# Fitting a nanobody to the loops of CutA

How does a binder grip a surface where charges, aromatic rings and exposed backbone lie side by side? Every polar group it covers gives up water and needs a partner in return. That was the problem posed by this loop-rich site on the cation tolerance protein CutA from Colwelliaceae.

The target sequence: MFQLIMCTCPDISNAKLIAKHLIQEKLAACVNIIPNVISVYRWQDNIECDEEIQLIIKTQTDKFNDVASEIKRLHRYDTPEIIAMNIQQGDNSYLNWITESLK

The starting nanobody: QLQLQESGPGLVKPSETLSLTCTVSGGSITSSDKTWGWIRQPPGKGLEWIGHIFFTGFPSYNPSLENRVTISVDTSKNQFSLKLSSVTAADTAVYYCARIIVTRGEGVSVAVRGQGTLVTVSS

Backbone model:
Amino acid sequence: MFQLIMCTCPDISNAKLIAKHLIQEKLAACVNIIPNVISVYRWQDNIECDEEIQLIIKTQTDKFNDVASEIKRLHRYDTPEIIAMNIQQGDNSYLNWITESLK
Amino acid sequence: QLQLQESGPGLVKPSETLSLTCTVSGGSITSSDKTWGWIRQPPGKGLEWIGHIFFTGFPSYNPSLENRVTISVDTSKNQFSLKLSSVTAADTAVYYCARIIVTRGEGVSVAVRGQGTLVTVSS
């Protein structure tokens, strides 16, 4: 089973640090880093509007706990956003590449 | 239990550099607790943030102090440090080292604090 893991970071240097380590440790096959994401949310009765960095992490479902642990270790926030979505279907050649990249 | 202990001279002469070290025990400075910082309380005043540092060496300083402050991490000794240059009597305070929580939107708060050490700036 294949999975996308979504994580937001406060800045590009933290996003690159996390992405590089996930690839080096074979916990992800690919990490997209999307800059200039506007995050709007409520915090302590205020509506906040922040510029953040979005990670999209392409991996297998059995990697979730190890990916989450590595993100928590390296993320500048103590409680980072880490959520996952199952990949319902994908191109077989691409999904095989994900599998081979995590060996 | 995570414990933090400040060490350093209690008396510093004006114009010199205040230097403190925080020794962390009961946990690793690089494991689950990632951000370490310094706060101070001048006599009869509230707490003032000095700065903090992410364990990889990335610091963040109070803008009013940033020209005089350096925070460093020594992971091999499980310690982090404060240097405050060009001190005056206004820098007399109780100095605390702390484990800092960084949260989205809210900024920073103190999870664990040391006992504090009084540093007096006097000739």
């Amino acid at each position: 089973m294949f999975q996308l893991i979504m994580c937001t970071c406060p800045d590009i240097s933290n996003a690159k640090l996390i992405a590089k380590h996930l690839i080096q440790e074979k916990l992800a096959a690919c990490v997209n880093i999307i800059p200039n994401v506007i995050s709007v949310y409520r915090w302590q009765d205020n509506i906040e509007c922040d510029e953040e960095i979005q990670l999209i992490i392409k991996t297998q479902t059995d990697k979730f706990n190890d990916v989450a642990s590595e993100i928590k270790r390296l993320h500048r926030y103590d409680t980072p956003e880490i959520i996952a979505m199952n990949i319902q279907q994908g191109d077989n050649s691409y999904l095989n590449w994900i599998t081979e990249s995590l060996k | 239990q995570l414990q933090l202990q400040e060490s350093g001279p209690g008396l510093v002469k004006p114009s010199e550099t205040l230097s403190l070290t925080c020794t962390v025990s009961g946990g690793s400075i690089t494991s689950s607790d990632k951000t370490w910082g310094w706060i101070r309380q001048p006599p009869g005043k509230g707490l003032e943030w000095i700065g903090h540092i992410f364990f990889t060496g990335f610091p963040s300083y109070n803008p009013s102090l940033e020209n005089r402050v350096t925070i460093s991490v020594d992971t091999s000794k499980n310690q982090f440090s404060l240097k405050l240059s060009s001190v005056t009597a206004a820098d007399t305070a109780v100095y605390y080292c702390a484990r800092i929580i960084v949260t989205r939107g809210e900024g920073v708060s103190v999870a664990v604090r040391g006992q504090g050490t009084l540093v007096t700036v006097s000739s």

All structures and binding effects here were computed rather than measured, and may be mistaken. Residues are numbered sequentially along each chain, without an antibody scheme, and every substitution is in the nanobody.

## 1. Phe58Tyr + Thr103Asp

Phe58Tyr + Thr103Asp ranked better than the start. In CDR2, the ring at 58 still lay against the target's Arg76, while its new hydroxyl hydrogen-bonded to Asp11. In CDR3, threonine had only grazed CutA's Trp43 and Tyr77; aspartate rested on Trp43 and bonded to the Thr79 backbone. The nanobody's Lys34 lost its packing against target Asp78.

Either substitution could have supplied the gain, and both were carried forward in the running best.

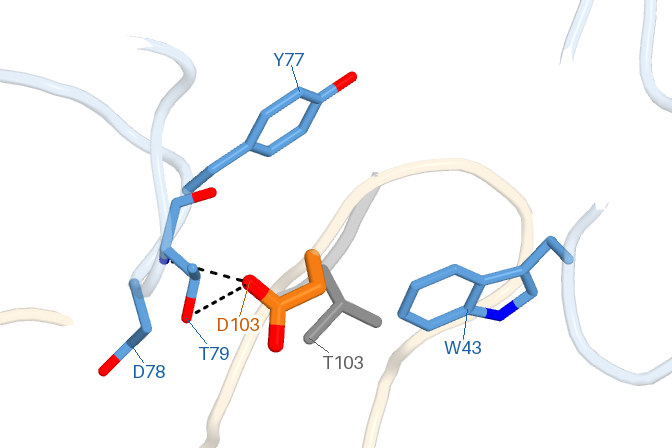
Thr103Asp, with the old side chain gray, the new one orange, and target residues Trp43, Tyr77, Asp78 and Thr79 blue. Only one of the repeated predictions is pictured each time, with dashes for its possible hydrogen bonds; the text follows the consensus of the predictions, so the two can differ.

## 2. Phe54Pro

Predicted affinity was far lower with Phe54Pro. This CDR2 phenylalanine had covered CutA's Leu74, His75 and Arg76, where a helix runs into a loop, and the mutant could not be placed reliably. Proline probably gave up that cover and may also have distorted the nanobody's backbone.

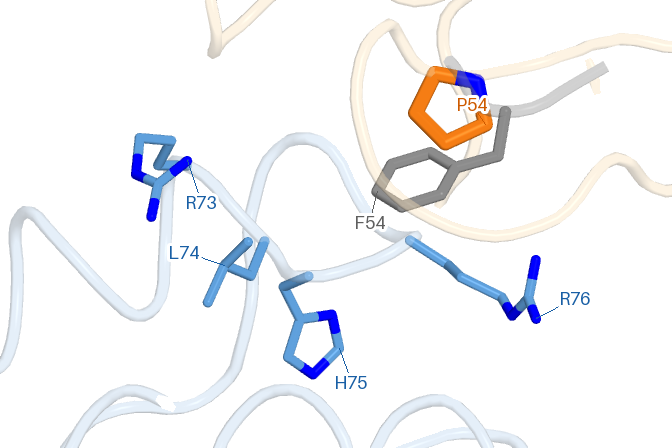
Phe54Pro beside target residues Leu74, His75 and Arg76.

## 3. Arg104Pro

Arg104Pro came out far behind in the prediction. The CDR3 arginine had lain against the target's Tyr41 and Tyr77 and formed salt bridges with Glu52 and Glu81. Proline has neither the reach nor the charge for this, which may be why no dependable complex emerged.

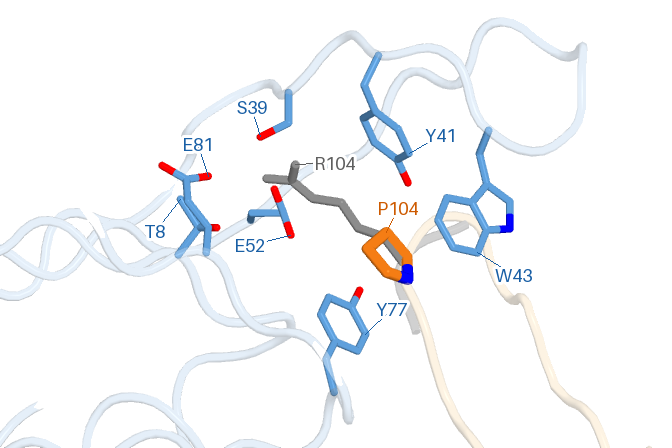
Arg104Pro among target residues Tyr41, Glu52, Tyr77 and Glu81.

## 4. Val102Lys

Val102Lys was predicted to diminish binding. The CDR3 backbone here kept its hydrogen bonds to CutA's Asp78, but valine's contact with Tyr77 disappeared. A new bond from the nanobody's Asp103 to the target's Asp78 backbone apparently could not repay that lost nonpolar fit.

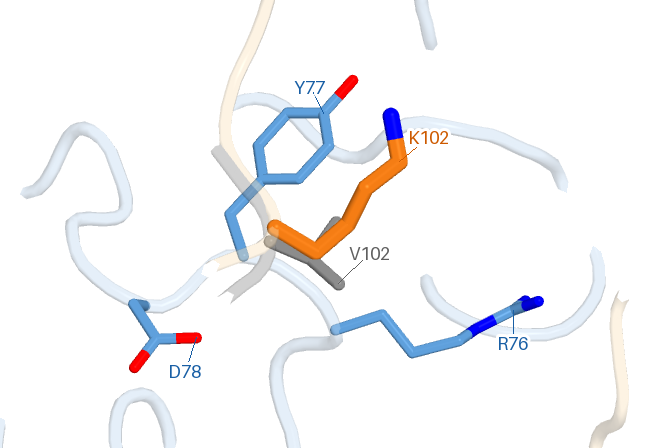
Val102Lys next to target residues Arg76, Tyr77 and Asp78.

## 5. Arg99Lys + Val102Arg

Together, Arg99Lys + Val102Arg ranked worse. In CDR3, Arg99 had formed a salt bridge with target Asp78, while Val102 leaned on target Tyr77. The mutant's placement was uncertain, so I cannot separate the effect of a shorter cation at 99 from that of a long, charged chain at 102.

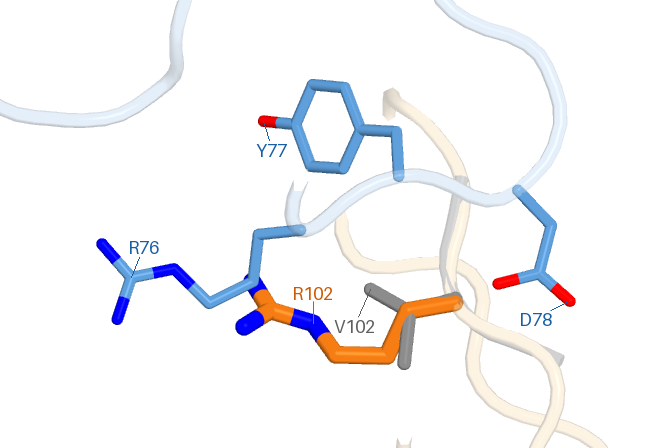
Val102Arg with target residues Arg76, Tyr77 and Asp78.

## 6. Phe54Tyr

Phe54Tyr was predicted to destabilize the complex severely. Just one added hydroxyl left the nanobody without a convincing binding arrangement. Perhaps the ring's seat against CutA's Leu74, His75 and Arg76 offered neither room nor a partner for a polar tip.

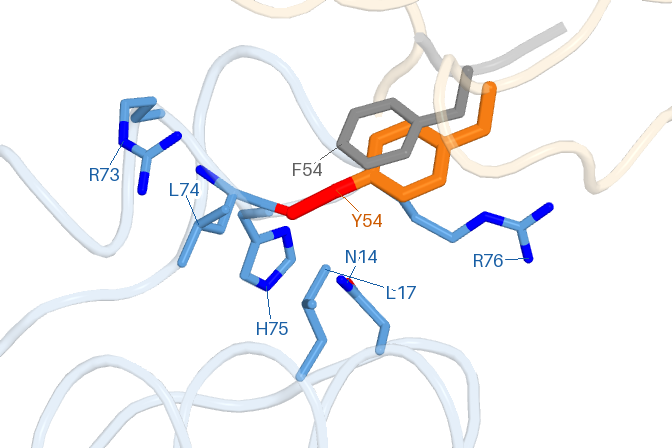
Phe54Tyr near target residues Asn14, Leu17, Leu74, His75 and Arg76.

## 7. Phe55Gln

With Phe55Gln, predicted affinity was lower. The CDR2 ring had only brushed the target's helical Arg73 and Leu74. Glutamine hydrogen-bonded to the Arg73 backbone, and the nanobody's Asp103 gained a bond to the backbone of target Asp78. These contacts do not explain the decline, though immobilizing a flexible polar chain can be costly.

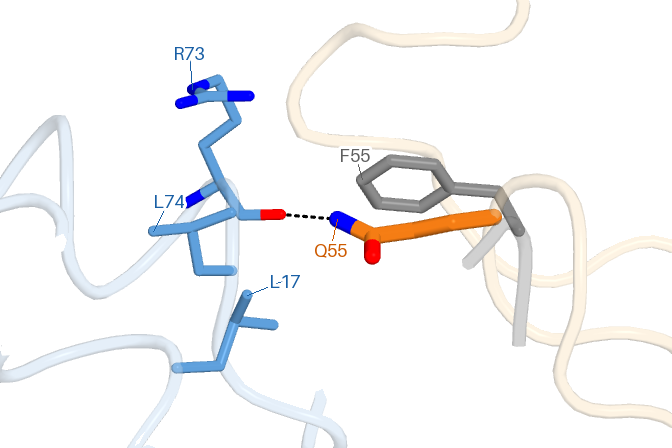
Phe55Gln alongside target residues Leu17, Arg73 and Leu74.

## 8. Tyr58His + Arg104Tyr

The double mutant Tyr58His + Arg104Tyr ranked far worse. It replaced both the tyrosine that met CutA's Asp11 and Arg76 and the arginine that paired with its Glu52 and Glu81, and no trustworthy structure resulted. Losing the positive charge was a plausible cause, but the histidine may have contributed.

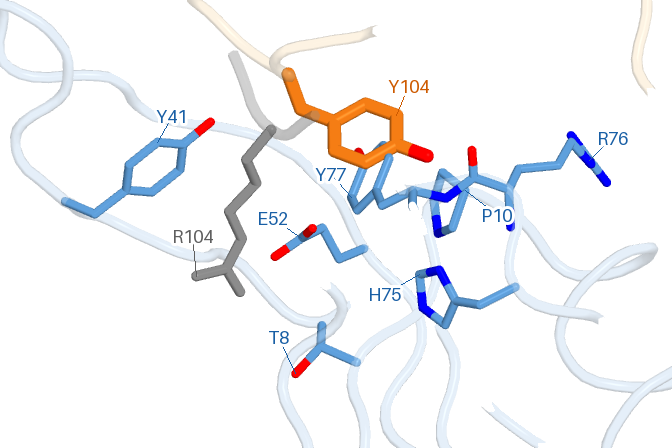
Arg104Tyr laid onto the earlier design's pose, near target residues Tyr41, Glu52 and Tyr77.

## 9. Val102Arg

On its own, Val102Arg came out behind in the prediction. Like lysine, arginine preserved the backbone bonds to target Asp78 and surrendered the contact with Tyr77. That aromatic neighbour seemed to prefer a compact hydrocarbon, and this substitution might suffice to explain mutant 5.

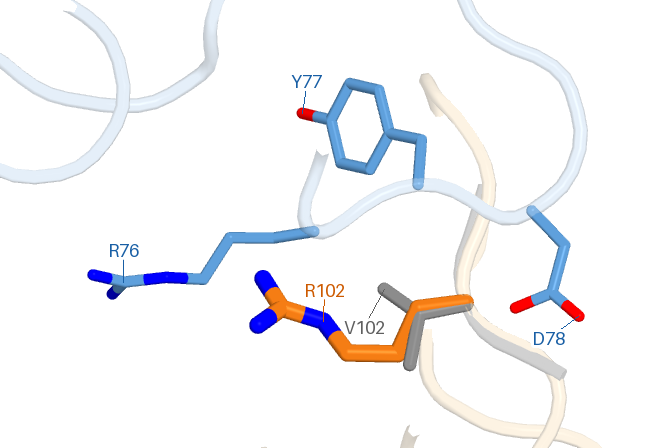
Val102Arg beside target residues Arg76, Tyr77 and Asp78.

## 10. Lys34His + Asp103Met

Lys34His + Asp103Met was predicted to diminish binding sharply. In CDR1, Lys34 had hydrogen-bonded to the backbone of CutA's Lys72, His75 and Tyr77, around a helix end where carbonyl oxygens welcome a cation. Histidine is shorter and mostly neutral, while methionine cannot reproduce aspartate's bond to target Thr79. With no reliable placement, this mutant alone could not tell those losses apart.

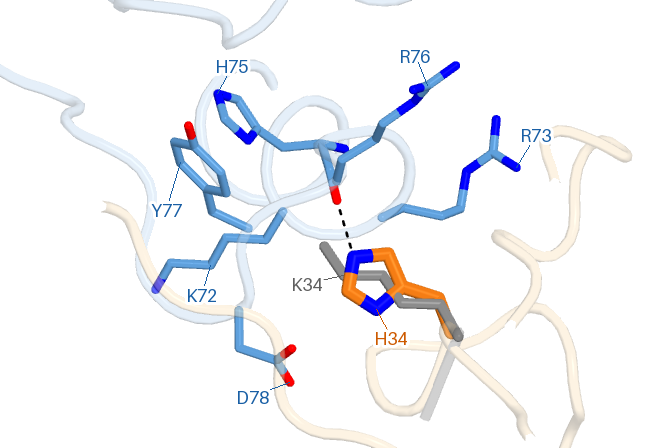
Lys34His facing target residues Lys72, His75 and Tyr77.

## 11. Phe54Leu

Phe54Leu ranked worse than the running best. Leucine held on to the target's Arg76 but no longer reached Leu74 or His75. The penalty was milder than with proline or tyrosine, suggesting that a smaller nonpolar group could do part of the ring's job.

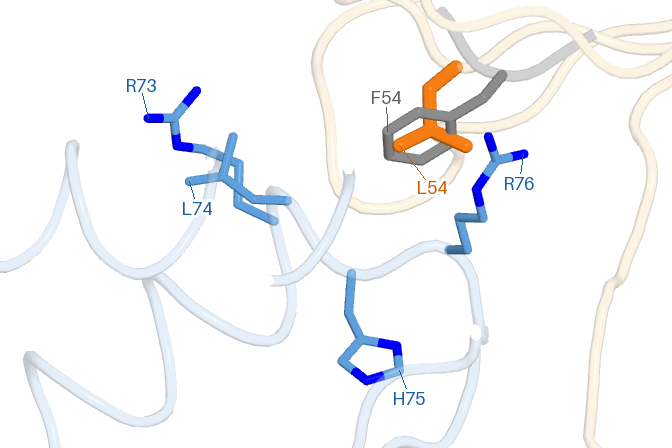
Phe54Leu with target residues Leu74, His75 and Arg76.

## 12. Lys34Tyr + Phe55Glu

For Lys34Tyr + Phe55Glu, predicted affinity was much lower. A bulky ring replaced the amine that had bonded to CutA's backbone, and a negative charge replaced the ring skimming its Arg73 and Leu74. The complex could not be modelled with confidence, and either substitution might have been responsible.

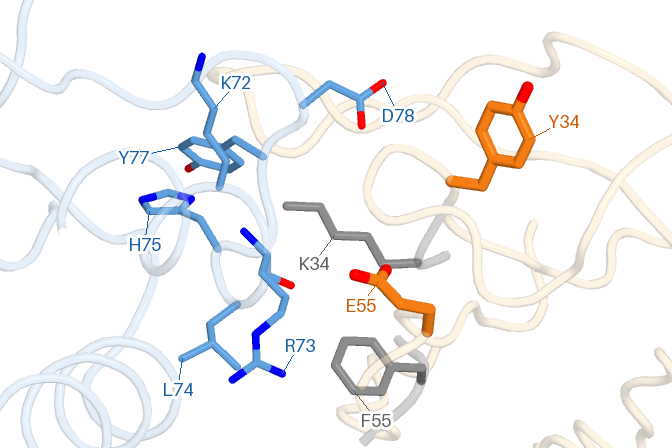
Lys34Tyr + Phe55Glu around target residues Lys72, Arg73, Leu74, His75 and Tyr77.

## 13. Arg104Trp

The prediction put Arg104Trp far behind. Tryptophan might seem a good companion for the target's Tyr41 and Tyr77, but it cannot form salt bridges with Glu52 and Glu81. No credible arrangement was found, consistent with a need for positive charge, a slender shape, or both.

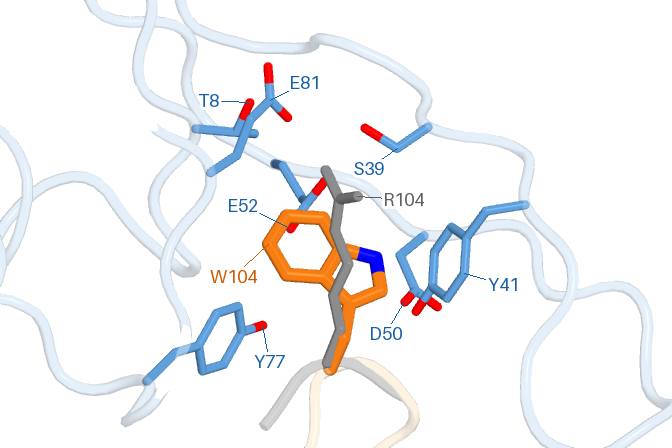
Arg104Trp laid onto the earlier design's pose, among target residues Tyr41, Glu52, Tyr77 and Glu81.

## 14. Phe54Ala

Phe54Ala ranked far worse. A methyl group presumably could not span CutA's Leu74, His75 and Arg76, and the nanobody's position became uncertain. From phenylalanine through leucine to alanine, the ranking fell as the nonpolar surface shrank.

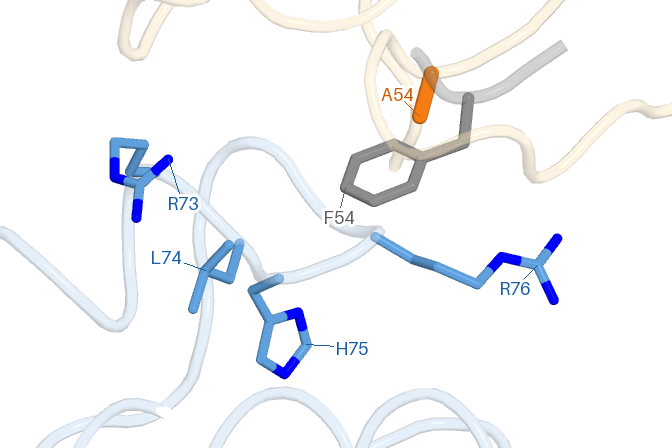
Phe54Ala opposite target residues Leu74, His75 and Arg76.

## 15. Gly107His

Gly107His was predicted to boost binding. Glycine in CDR3 had scarcely met the target's Trp43, whereas histidine settled against the strand residues Trp43 and Glu48 and hydrogen-bonded to the latter. An imidazole, both aromatic and polar, plausibly suited that pair.

Nearby, the nanobody's Gly105 gained a backbone bond to target Tyr77 and its Glu106 a salt bridge to target Arg76, while its Asp103 lost the bond to Thr79. Some of the benefit may therefore have come from the loop adjusting. This mutant became the running best.

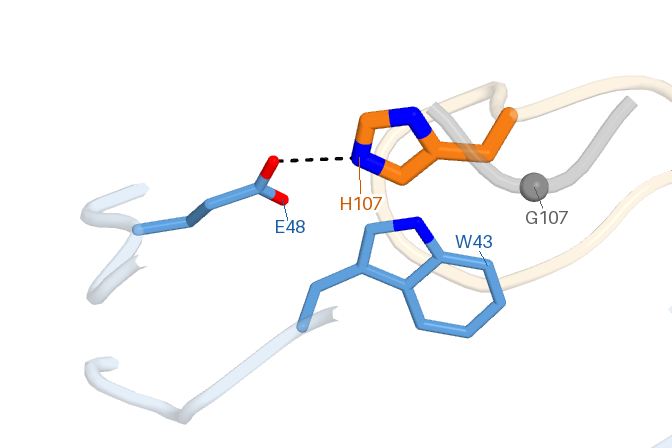
Gly107His next to target residues Trp43 and Glu48.

## 16. Asp103Gln

Asp103Gln left predicted affinity about the same. Glutamine stayed against CutA's Trp43 and bonded to both the backbone and side chain of Thr79, but the nanobody's Gly105 lost its bond to target Tyr77. Gains and losses may have cancelled, and aspartate was retained.

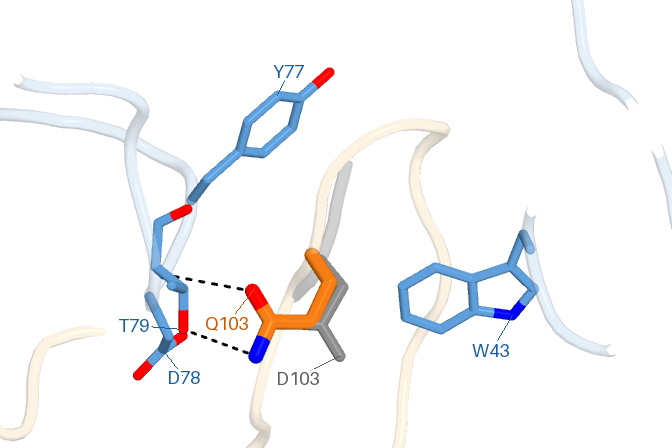
Asp103Gln near target residues Trp43 and Thr79.

## 17. Phe55Tyr

Phe55Tyr was predicted to stabilize the complex. A glancing contact with CutA's helix became a hydrogen bond to the Arg73 backbone. Elsewhere, the nanobody's Tyr58 regained a bond to target Asp11 that had lapsed, and its Glu106 lost the salt bridge with Arg76.

Glutamine at 55 had also reached the Arg73 backbone yet ranked worse, so the advantage probably lay in making that bond while keeping a rigid ring. Tyr55 joined the running best.

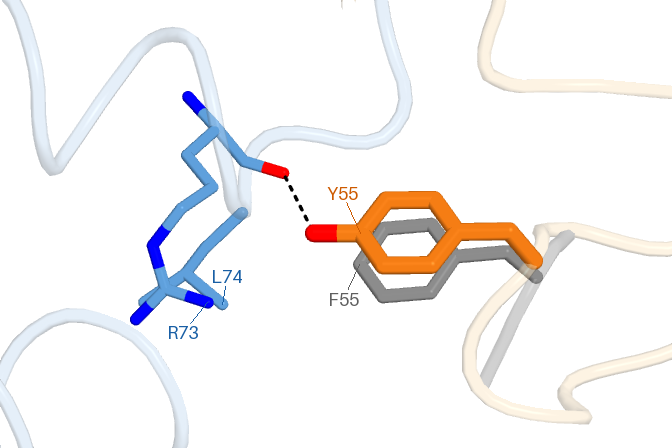
Phe55Tyr alongside target residues Arg73 and Leu74.

## 18. Arg104Lys

Arg104Lys came out roughly level in the prediction. Lysine kept the contact with target Tyr41 and the salt bridge to Glu52, but gave up arginine's interactions with Thr8, Tyr77 and Glu81. Set beside proline and tryptophan, it suggested that a long, positively charged chain mattered most. Arginine stayed.

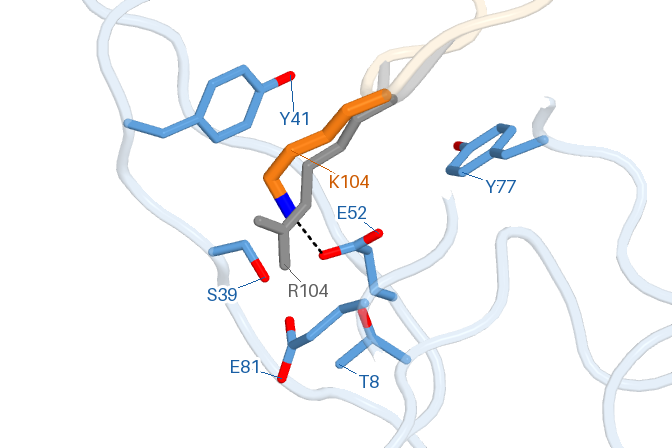
Arg104Lys among target residues Thr8, Tyr41, Glu52, Tyr77 and Glu81.

## 19. Asp103Met

Asp103Met ranked about the same and was not kept. Aspartate had rested on CutA's Trp43, and methionine touched both Trp43 and Thr79, so charge seemed dispensable here. That points toward Lys34His as the trouble in mutant 10, although the surrounding design had since changed.

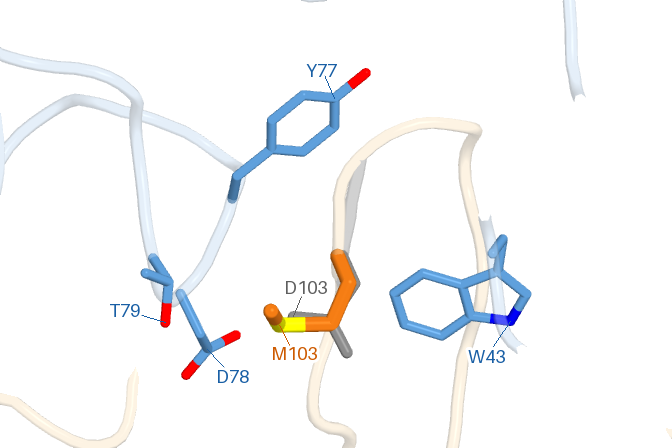
Asp103Met beside target residues Trp43 and Thr79.

## What CutA asks of a binder

The best design overall was mutant 17, carrying Phe55Tyr + Phe58Tyr + Thr103Asp + Gly107His. It ranked far better than the start, and its interface was predicted with confidence.

Its sequence: QLQLQESGPGLVKPSETLSLTCTVSGGSITSSDKTWGWIRQPPGKGLEWIGHIFYTGYPSYNPSLENRVTISVDTSKNQFSLKLSSVTAADTAVYYCARIIVDRGEHVSVAVRGQGTLVTVSS

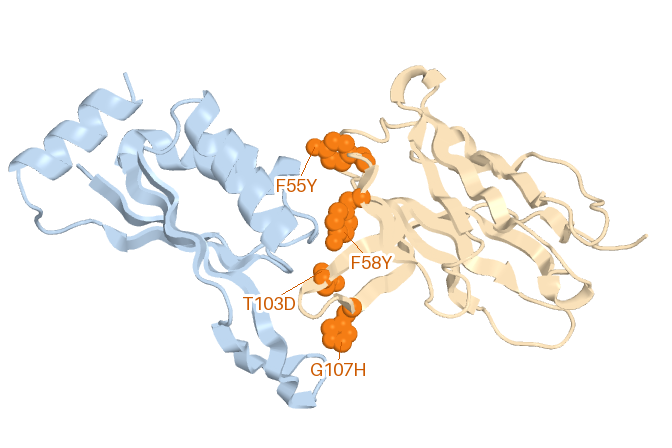
The whole final complex, with CutA pale blue, the nanobody pale orange, and side chains that differ from the start as orange spheres.

In CDR3, the predictions favored a long cation at 104, arginine or lysine, reaching past the target's Tyr41 to Glu52. They favored compact valine at 102 against target Tyr77, and histidine at 107 against target Trp43 and Glu48. The nanobody's Arg99, Ile101 and Val102 backbone gathered around CutA's Asp78, while position 103 accepted acidic, polar and nonpolar chains alike.

Around the target's helix end, the preferred nanobody had phenylalanine at 54 and tyrosines at 55 and 58, with Lys34 bonding to exposed backbone, though 34 and 58 were never changed alone. The predictions argued against shrinking the ring at 54 or giving it a hydroxyl, putting a long cation at 102, or placing proline or an aromatic ring at 104. Extra hydrogen bonds appeared to pay only when the packing already in place was preserved.